Researcher: What are we starting from?

The target is a chaperone from a viral metagenome, possibly a single domain: MRKVGGSSSSRRSAAGSSYSSRGTASLRHLPNGVFIQLEAPYNVAFQEEFKKSIISKKRMWDANDKSWYVVKDQFDKLCHLLDKFYDEVLLLDFPKNEVAEDAWSKLWLLPGAPLEVVRATYKALAMLYHPDRGGDDAVMKLINGAYKEILGELVNGDT

The binder is a 64-residue minibinder: QESYYYRIAEKIAEERAAAKASGEEEAAAFRIKQLEEILENYLKSDEREKKIAQKFLKINYGVN

Computed backbone of the complex, before any changes:
Amino acid sequence: MRKVGGSSSSRRSAAGSSYSSRGTASLRHLPNGVFIQLEAPYNVAFQEEFKKSIISKKRMWDANDKSWYVVKDQFDKLCHLLDKFYDEVLLLDFPKNEVAEDAWSKLWLLPGAPLEVVRATYKALAMLYHPDRGGDDAVMKLINGAYKEILGELVNGDT
Amino acid sequence: QESYYYRIAEKIAEERAAAKASGEEEAAAFRIKQLEEILENYLKSDEREKKIAQKFLKINYGVN
Repeated sequence: MRKVGGSSSSRRSAAGSSYSSRGTASLRHLPNGVFIQLEAPYNVAFQEEFKKSIISKKRMWDANDKSWYVVKDQFDKLCHLLDKFYDEVLLLDFPKNEVAEDAWSKLWLLPGAPLEVVRATYKALAMLYHPDRGGDDAVMKLINGAYKEILGELVNGDT
Repeated sequence: QESYYYRIAEKIAEERAAAKASGEEEAAAFRIKQLEEILENYLKSDEREKKIAQKFLKINYGVN
């Protein structure tokens, strides 16, 4: 009936509700405009960093929707910020095929590699490009972004 | 809906003229590009997306 993610099934009557302290944020792609819709539980630390990082002309709060509308060119920055402050970030209505293929090749993997291989490869690449070893910060950001995309796909693949 | 499309176009013209008059073409380039992107997508946007764009333009650019 409802196709809400498997998180809804985690709500046991007594035990399952007590320890998700940071919550779930969601980003919804709007197909014909220039905005992404952000819905997230209130988090004062996130709000402070979000407003510092994304200038006011690239965001708008809508009280009716209880949502931020953020210009699409801020997507990567927004994902990075949300990852720091929330336990889970859902990507809704985004085109899937563009993300999956590019992210896999950035980690030198074939699509569909087992999660254990993905994690081991990420760890190895992160150590190789670590700033202390003279690594390029831009390469490190690419690797982090690709890893996040693949983890999101593996967690949310049936949604 | 078409009427609001022309209000966006009108605002772009105003921003260009103001930038030329003040000599601040570089500072205005960001604003003009943003307005042009919204204009280019406006007619194909659905009603919800149009309402979001209108609210954004009212807040950030004074377009009513």

Modeller: All structures and binding changes here are computed predictions, not lab measurements. The binder sits on the target through its second and third helices. From helix 2, Phe30 rests against target Ile55, Lys57 and Lys58. From helix 3, Ile52, Phe56 and Ile59 cover target strand residues Phe35, Met60 and Tyr69, while Lys55 pairs with target Asp62.

Researcher: What does E49Y do? Glu49 lies against target Leu30 and Asn32 and hydrogen-bonds to that loop's backbone at Asn32 and Gly33.

Modeller: The mutant ranks far worse than the start. It has no reliable pose, so I can only infer that a bulky ring suits this loop less than a carboxylate does.

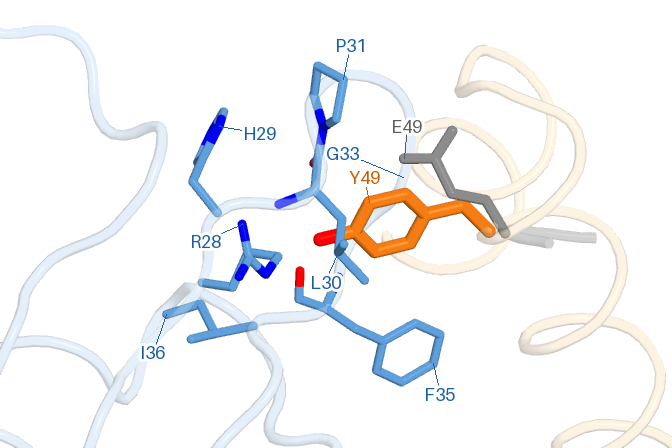
E49Y is overlaid on the earlier pose, with the old side chain gray, the new one orange, and target residues including Leu30, Pro31 and Gly33 blue. Only one of the repeated predictions is pictured each time, with dashes for its possible hydrogen bonds; the description keeps to bonds found in a majority of the models.

Researcher: And I38Y with N60D? Ile38 grazes target Val34, while Asn60 touches target Lys57 and bonds to it through its own backbone.

Modeller: Predicted affinity decreases sharply, and the placement becomes uncertain. Either the added bulk or the new charge could be responsible.

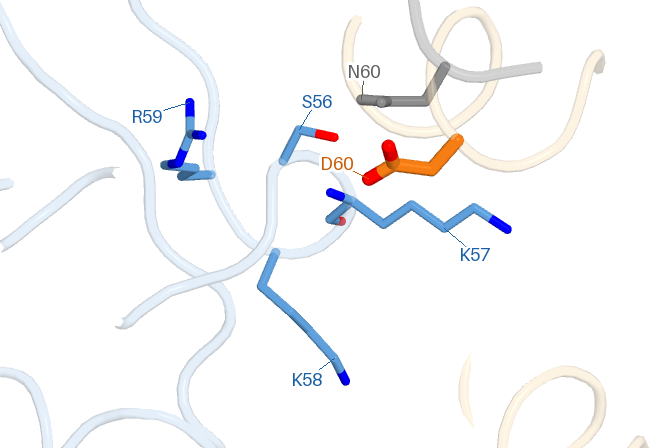
N60D is shown with target Ser56, Lys57, Lys58 and Arg59.

Researcher: What about Y61R? Tyr61 only brushes target Lys57.

Modeller: It is predicted to be strongly deleterious. There is no dependable pose, but a positive charge beside that lysine may be repelled.

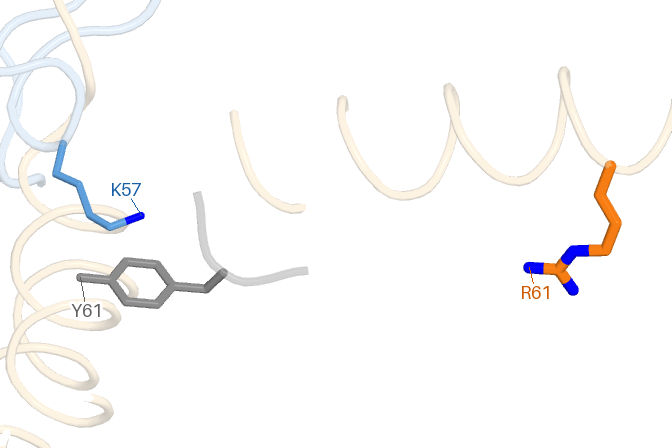
Y61R is overlaid on the earlier pose beside target Lys57.

Researcher: How does F30W fare, where Phe30 meets target Ile55, Lys57 and Lys58?

Modeller: It ranks far better and becomes the running best. Trp30 keeps the same partners, and its broader ring probably covers the isoleucine and the lysines' hydrocarbon stems more fully. Binder Arg31, Ile38 and Phe56 also gain contacts with target Lys57, Val34 and Arg59, respectively.

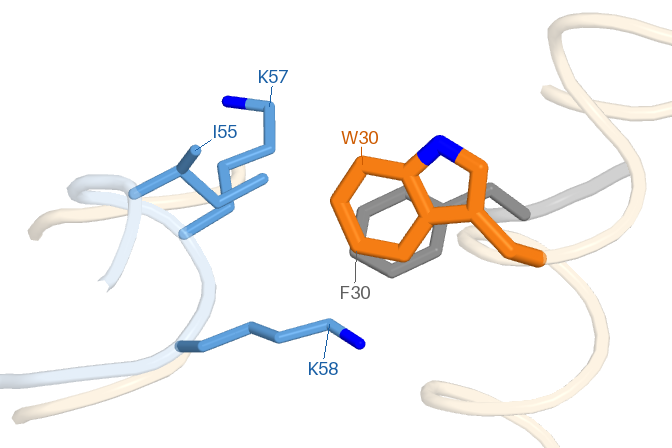
F30W is shown with target Ile55, Lys57 and Lys58.

Researcher: What of N41S with I52M? Asn41 touches target Val34, and Ile52 sits on target Phe35 and Tyr69.

Modeller: This mutant is predicted to bind much more weakly than the running best. Ser41 meets target Asn32 and Met52 adds target Met60, but binder Glu49 loses its hydrogen bond to target Asn32, and binder Lys55 and Phe56 lose some packing. Either swap might unsettle its neighbors.

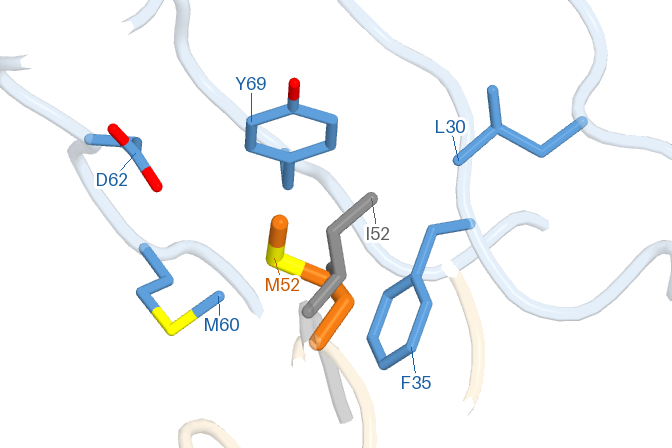
I52M is shown with target Phe35, Met60 and Tyr69.

Researcher: And Q34D with I59V? Gln34 hydrogen-bonds to the backbone of target Lys57, and Ile59 rests on target Met60.

Modeller: Predicted affinity increases, so both swaps join Trp30 in the running best. Asp34 forms a salt bridge with target Lys58, despite the nearby negative charge of target Asp73. Val59 stays on target Met60, and binder Ile38 reaches target Phe35. The salt bridge is a plausible cause, though neither swap is tested alone.

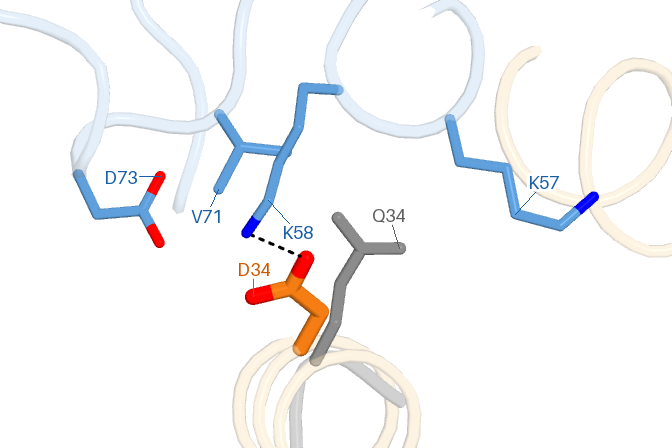
Q34D is shown with target Lys57, Lys58 and Asp73.

Researcher: What about E37L with R48F? Glu37 skims target Val34 and Lys72, while Arg48 hydrogen-bonds to target Gln37 and Tyr69.

Modeller: The pair is predicted to be neutral and is not kept. Leu37 settles against target Val34 and Lys72, and Phe48 against target Leu30 and Tyr69. New packing may offset the lost hydrogen bonds.

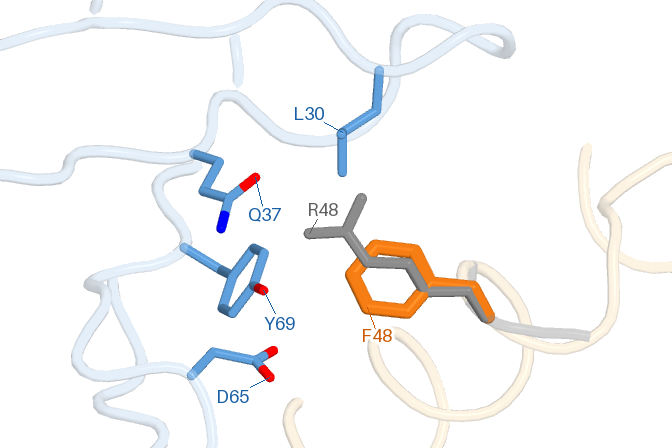
R48F is shown with target Leu30, Gln37 and Tyr69.

Researcher: And K51R? Lys51 has no stable target contact.

Modeller: It ranks about the same, so the running best stands. Arg51 only grazes target Asp62 and Asp65, apparently too little for the opposite charges to help.

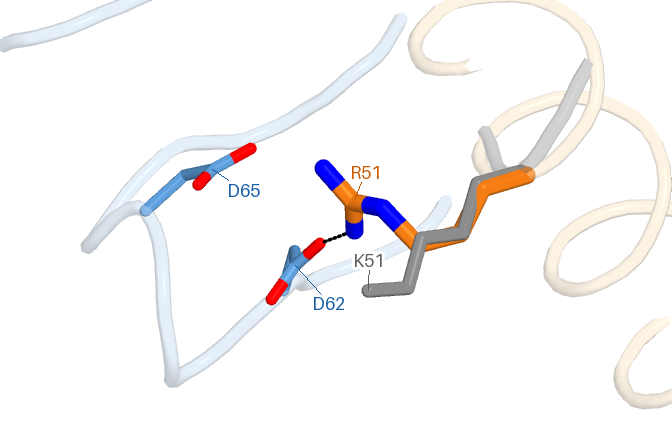
K51R is shown with target Asp62 and Asp65.

Researcher: What does E49R do? Glu49 now lies along target Leu30, Pro31 and Asn32.

Modeller: The predicted effect is strongly negative, with no trustworthy pose. As with tyrosine, a larger side chain replaces the acid, so size, charge or both may matter.

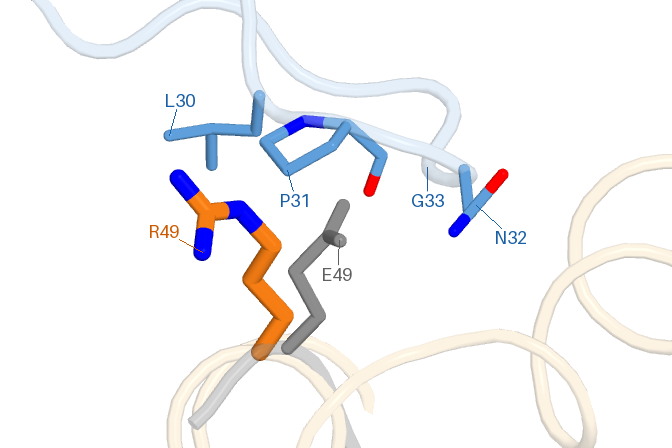
E49R is overlaid on the earlier pose beside target Leu30, Pro31, Asn32 and Gly33.

Researcher: And A18S? Ala18, in helix 1, makes no lasting target contact.

Modeller: Predicted affinity is essentially unchanged, probably because serine also stays clear of the target. Alanine remains.

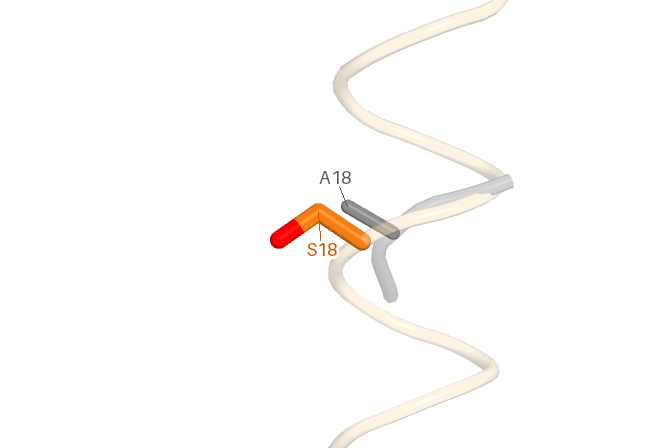
A18S is shown with no target residue nearby.

Researcher: How about R48W, at the arginine bonded to target Gln37 and Tyr69?

Modeller: It is predicted to be neutral, so arginine stays. Trp48 leans on target Tyr69, suggesting that aromatic packing can stand in for those bonds.

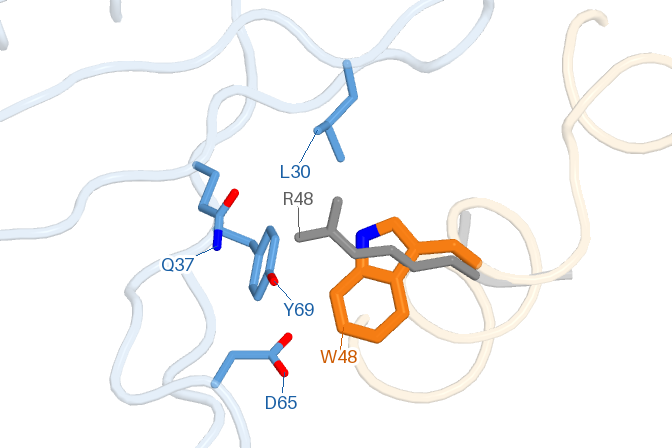
R48W is shown with target Leu30, Gln37 and Tyr69.

Researcher: What of E37L with N60L? Glu37 skims target Val34 and Lys72. Asn60 holds target Lys57 and now also hydrogen-bonds to the target backbone at Ser56 and Arg59.

Modeller: The mutant ranks worse. Leu37 packs against both its neighbors on the target. Leu60 keeps target Lys57 but cannot make the other hydrogen bonds, and binder Phe56 and Val59 lose contacts. I suspect the missing amide, although N60L is not isolated.

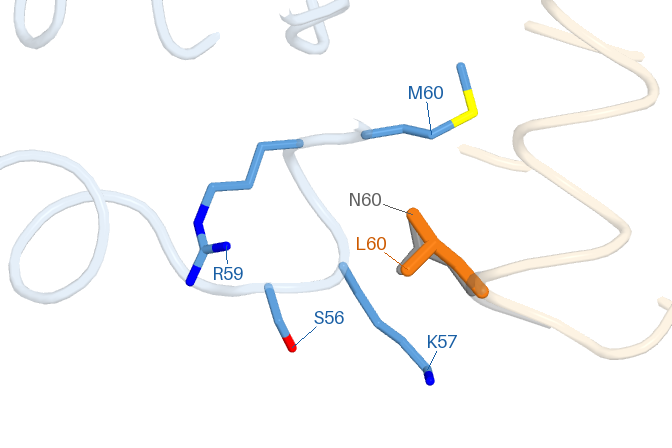
N60L is shown with target Ser56, Lys57, Arg59 and Met60.

Researcher: And K44E? Lys44 lightly touches target Asn32.

Modeller: It ranks level with the running best and is not kept. Glu44 has no stable target contact, so the charge reversal probably goes unfelt.

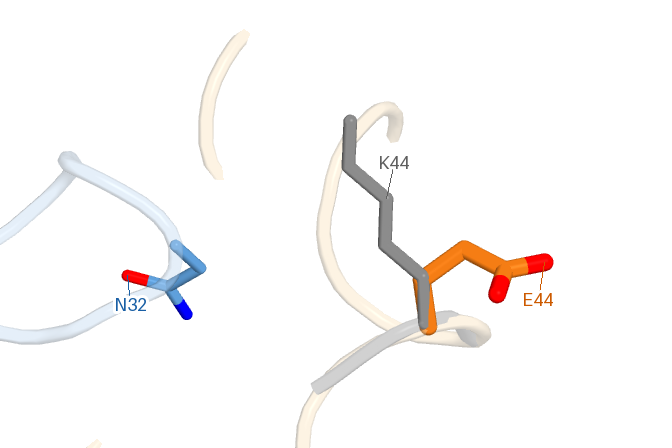
K44E is shown with target Asn32.

Researcher: What about W30F with K44P? Trp30 covers target Ile55, Lys57 and Lys58, and Lys44 brushes target Asn32.

Modeller: Predicted affinity decreases greatly. The binder shifts, with Pro44 against target Asn32 and Val34, Phe30 off the target, and binder Asp34's salt bridge gone. The smaller ring probably costs packing, and proline may distort helix 2.

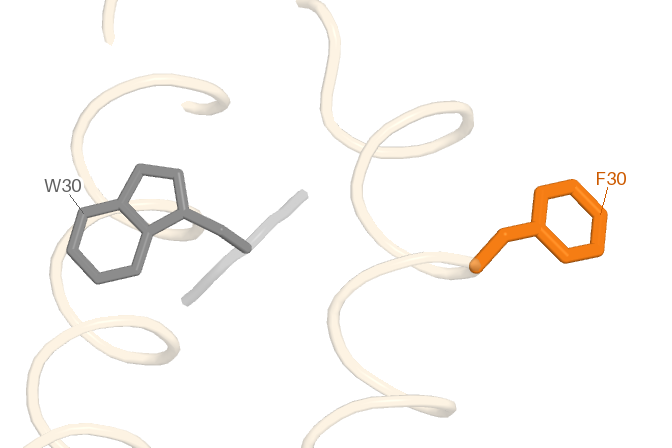
W30F is shown with the old binder overlaid on the new pose and no target residue nearby.

Researcher: And E26K with E40D? Neither helix 2 glutamate steadily contacts the target.

Modeller: The predicted effect is negligible, and neither is kept. Their replacements also stay off the interface, which likely explains it.

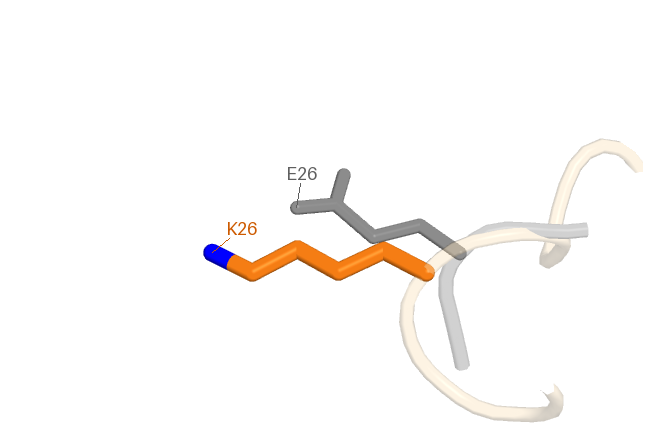
E26K is shown with no target residue nearby.

Researcher: How does R48V with E49F fare? Arg48 bonds to target Gln37 and Tyr69, and Glu49 lines the target's Leu30 to Asn32 loop.

Modeller: It is predicted to bind far more weakly. The pose moves, leaving Val48 without a partner and Phe49 on target Asn32, Val34 and Phe35. That fits the other bulky replacements of binder Glu49, though valine may contribute.

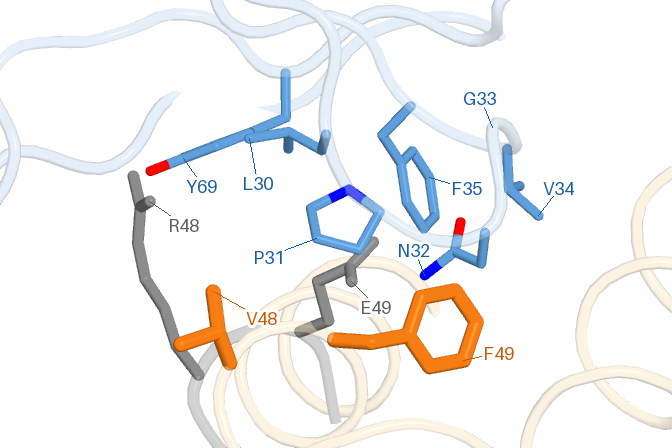
E49F and R48V are shown with target Leu30 through Phe35 and Tyr69.

Researcher: And L39K with N41V? Leu39 has no regular target partner, and Asn41 now touches target Asn32.

Modeller: The mutant ranks about equal and is not carried forward. Lys39 stays off the interface, while Val41 touches target Asn32 and Val34, so an amide seems dispensable there.

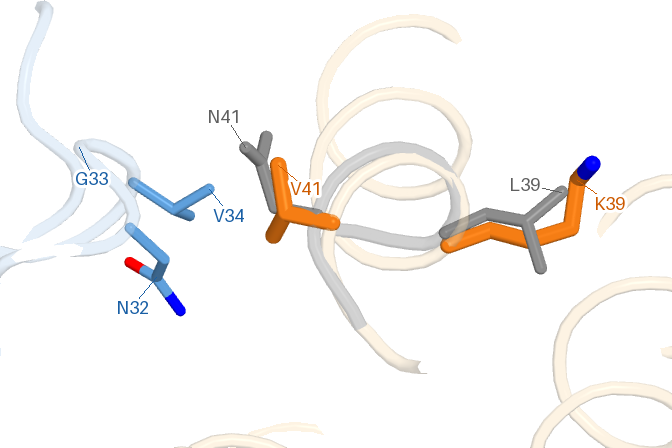
N41V and L39K are shown with target Asn32, Gly33 and Val34.

Researcher: What does N60Y do, given Asn60's bonds to target Ser56, Lys57 and Arg59?

Modeller: It is predicted to be deleterious. Tyr60 still bonds to target Ser56 and Arg59, but its backbone bond to target Lys57 is gone. Binder Arg31, Phe56 and Val59 lose packing, with Arg31 near that lysine's like charge. The ring may be too large to let its neighbors settle.

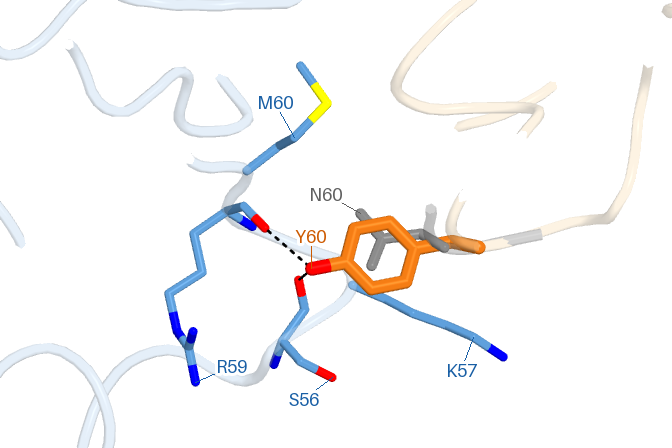
N60Y is shown with target Ser56, Lys57, Arg59 and Met60.

Researcher: And K44R with N60Q? Lys44 grazes target Asn32, and Asn60 has those same bonds.

Modeller: The pair is predicted to be neutral and is not kept. Arg44 makes no lasting contact, while Gln60 reproduces asparagine's interactions, probably because it offers the same amide.

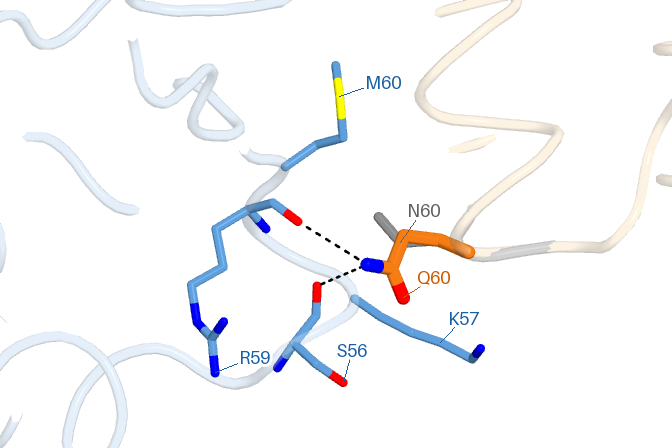
N60Q is shown with target Ser56, Lys57, Arg59 and Met60.

Researcher: Which design is best overall?

Modeller: The one carrying F30W, Q34D and I59V, which ranks far better than the start and has a confidently predicted interface: QESYYYRIAEKIAEERAAAKASGEEEAAAWRIKDLEEILENYLKSDEREKKIAQKFLKVNYGVN

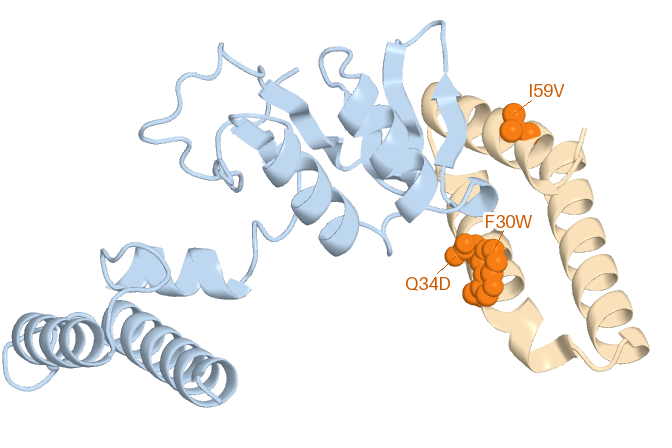
The final complex shows the target in pale blue, the binder in pale orange, and the side chains from F30W, Q34D and I59V as orange spheres.

Researcher: So what does this target want from a binder?

Modeller: The predictions favor tryptophan at binder position 30, against target Ile55, Lys57 and Lys58. They also favor binder Asp34, bridging to target Lys58, in combination with Val59. Hydrophobic binder residues Ile38, Ile52, Phe56 and Val59 cover the target's Phe35, Met60 and Tyr69 surface, with binder Lys55 pairing with target Asp62, though their separate contributions are untested.

On the binder, they favor keeping glutamate at 49 against the target loop, and an amide at 60 to bond with the target backbone. Position 48 accepts arginine or an aromatic ring, and swaps away from the interface offer no predicted gain. They argue against larger residues at 49, tyrosine at 60 and arginine at 61. Less certainly, because these come from paired swaps, they disfavor leucine or aspartate at 60, methionine at 52 and proline at 44.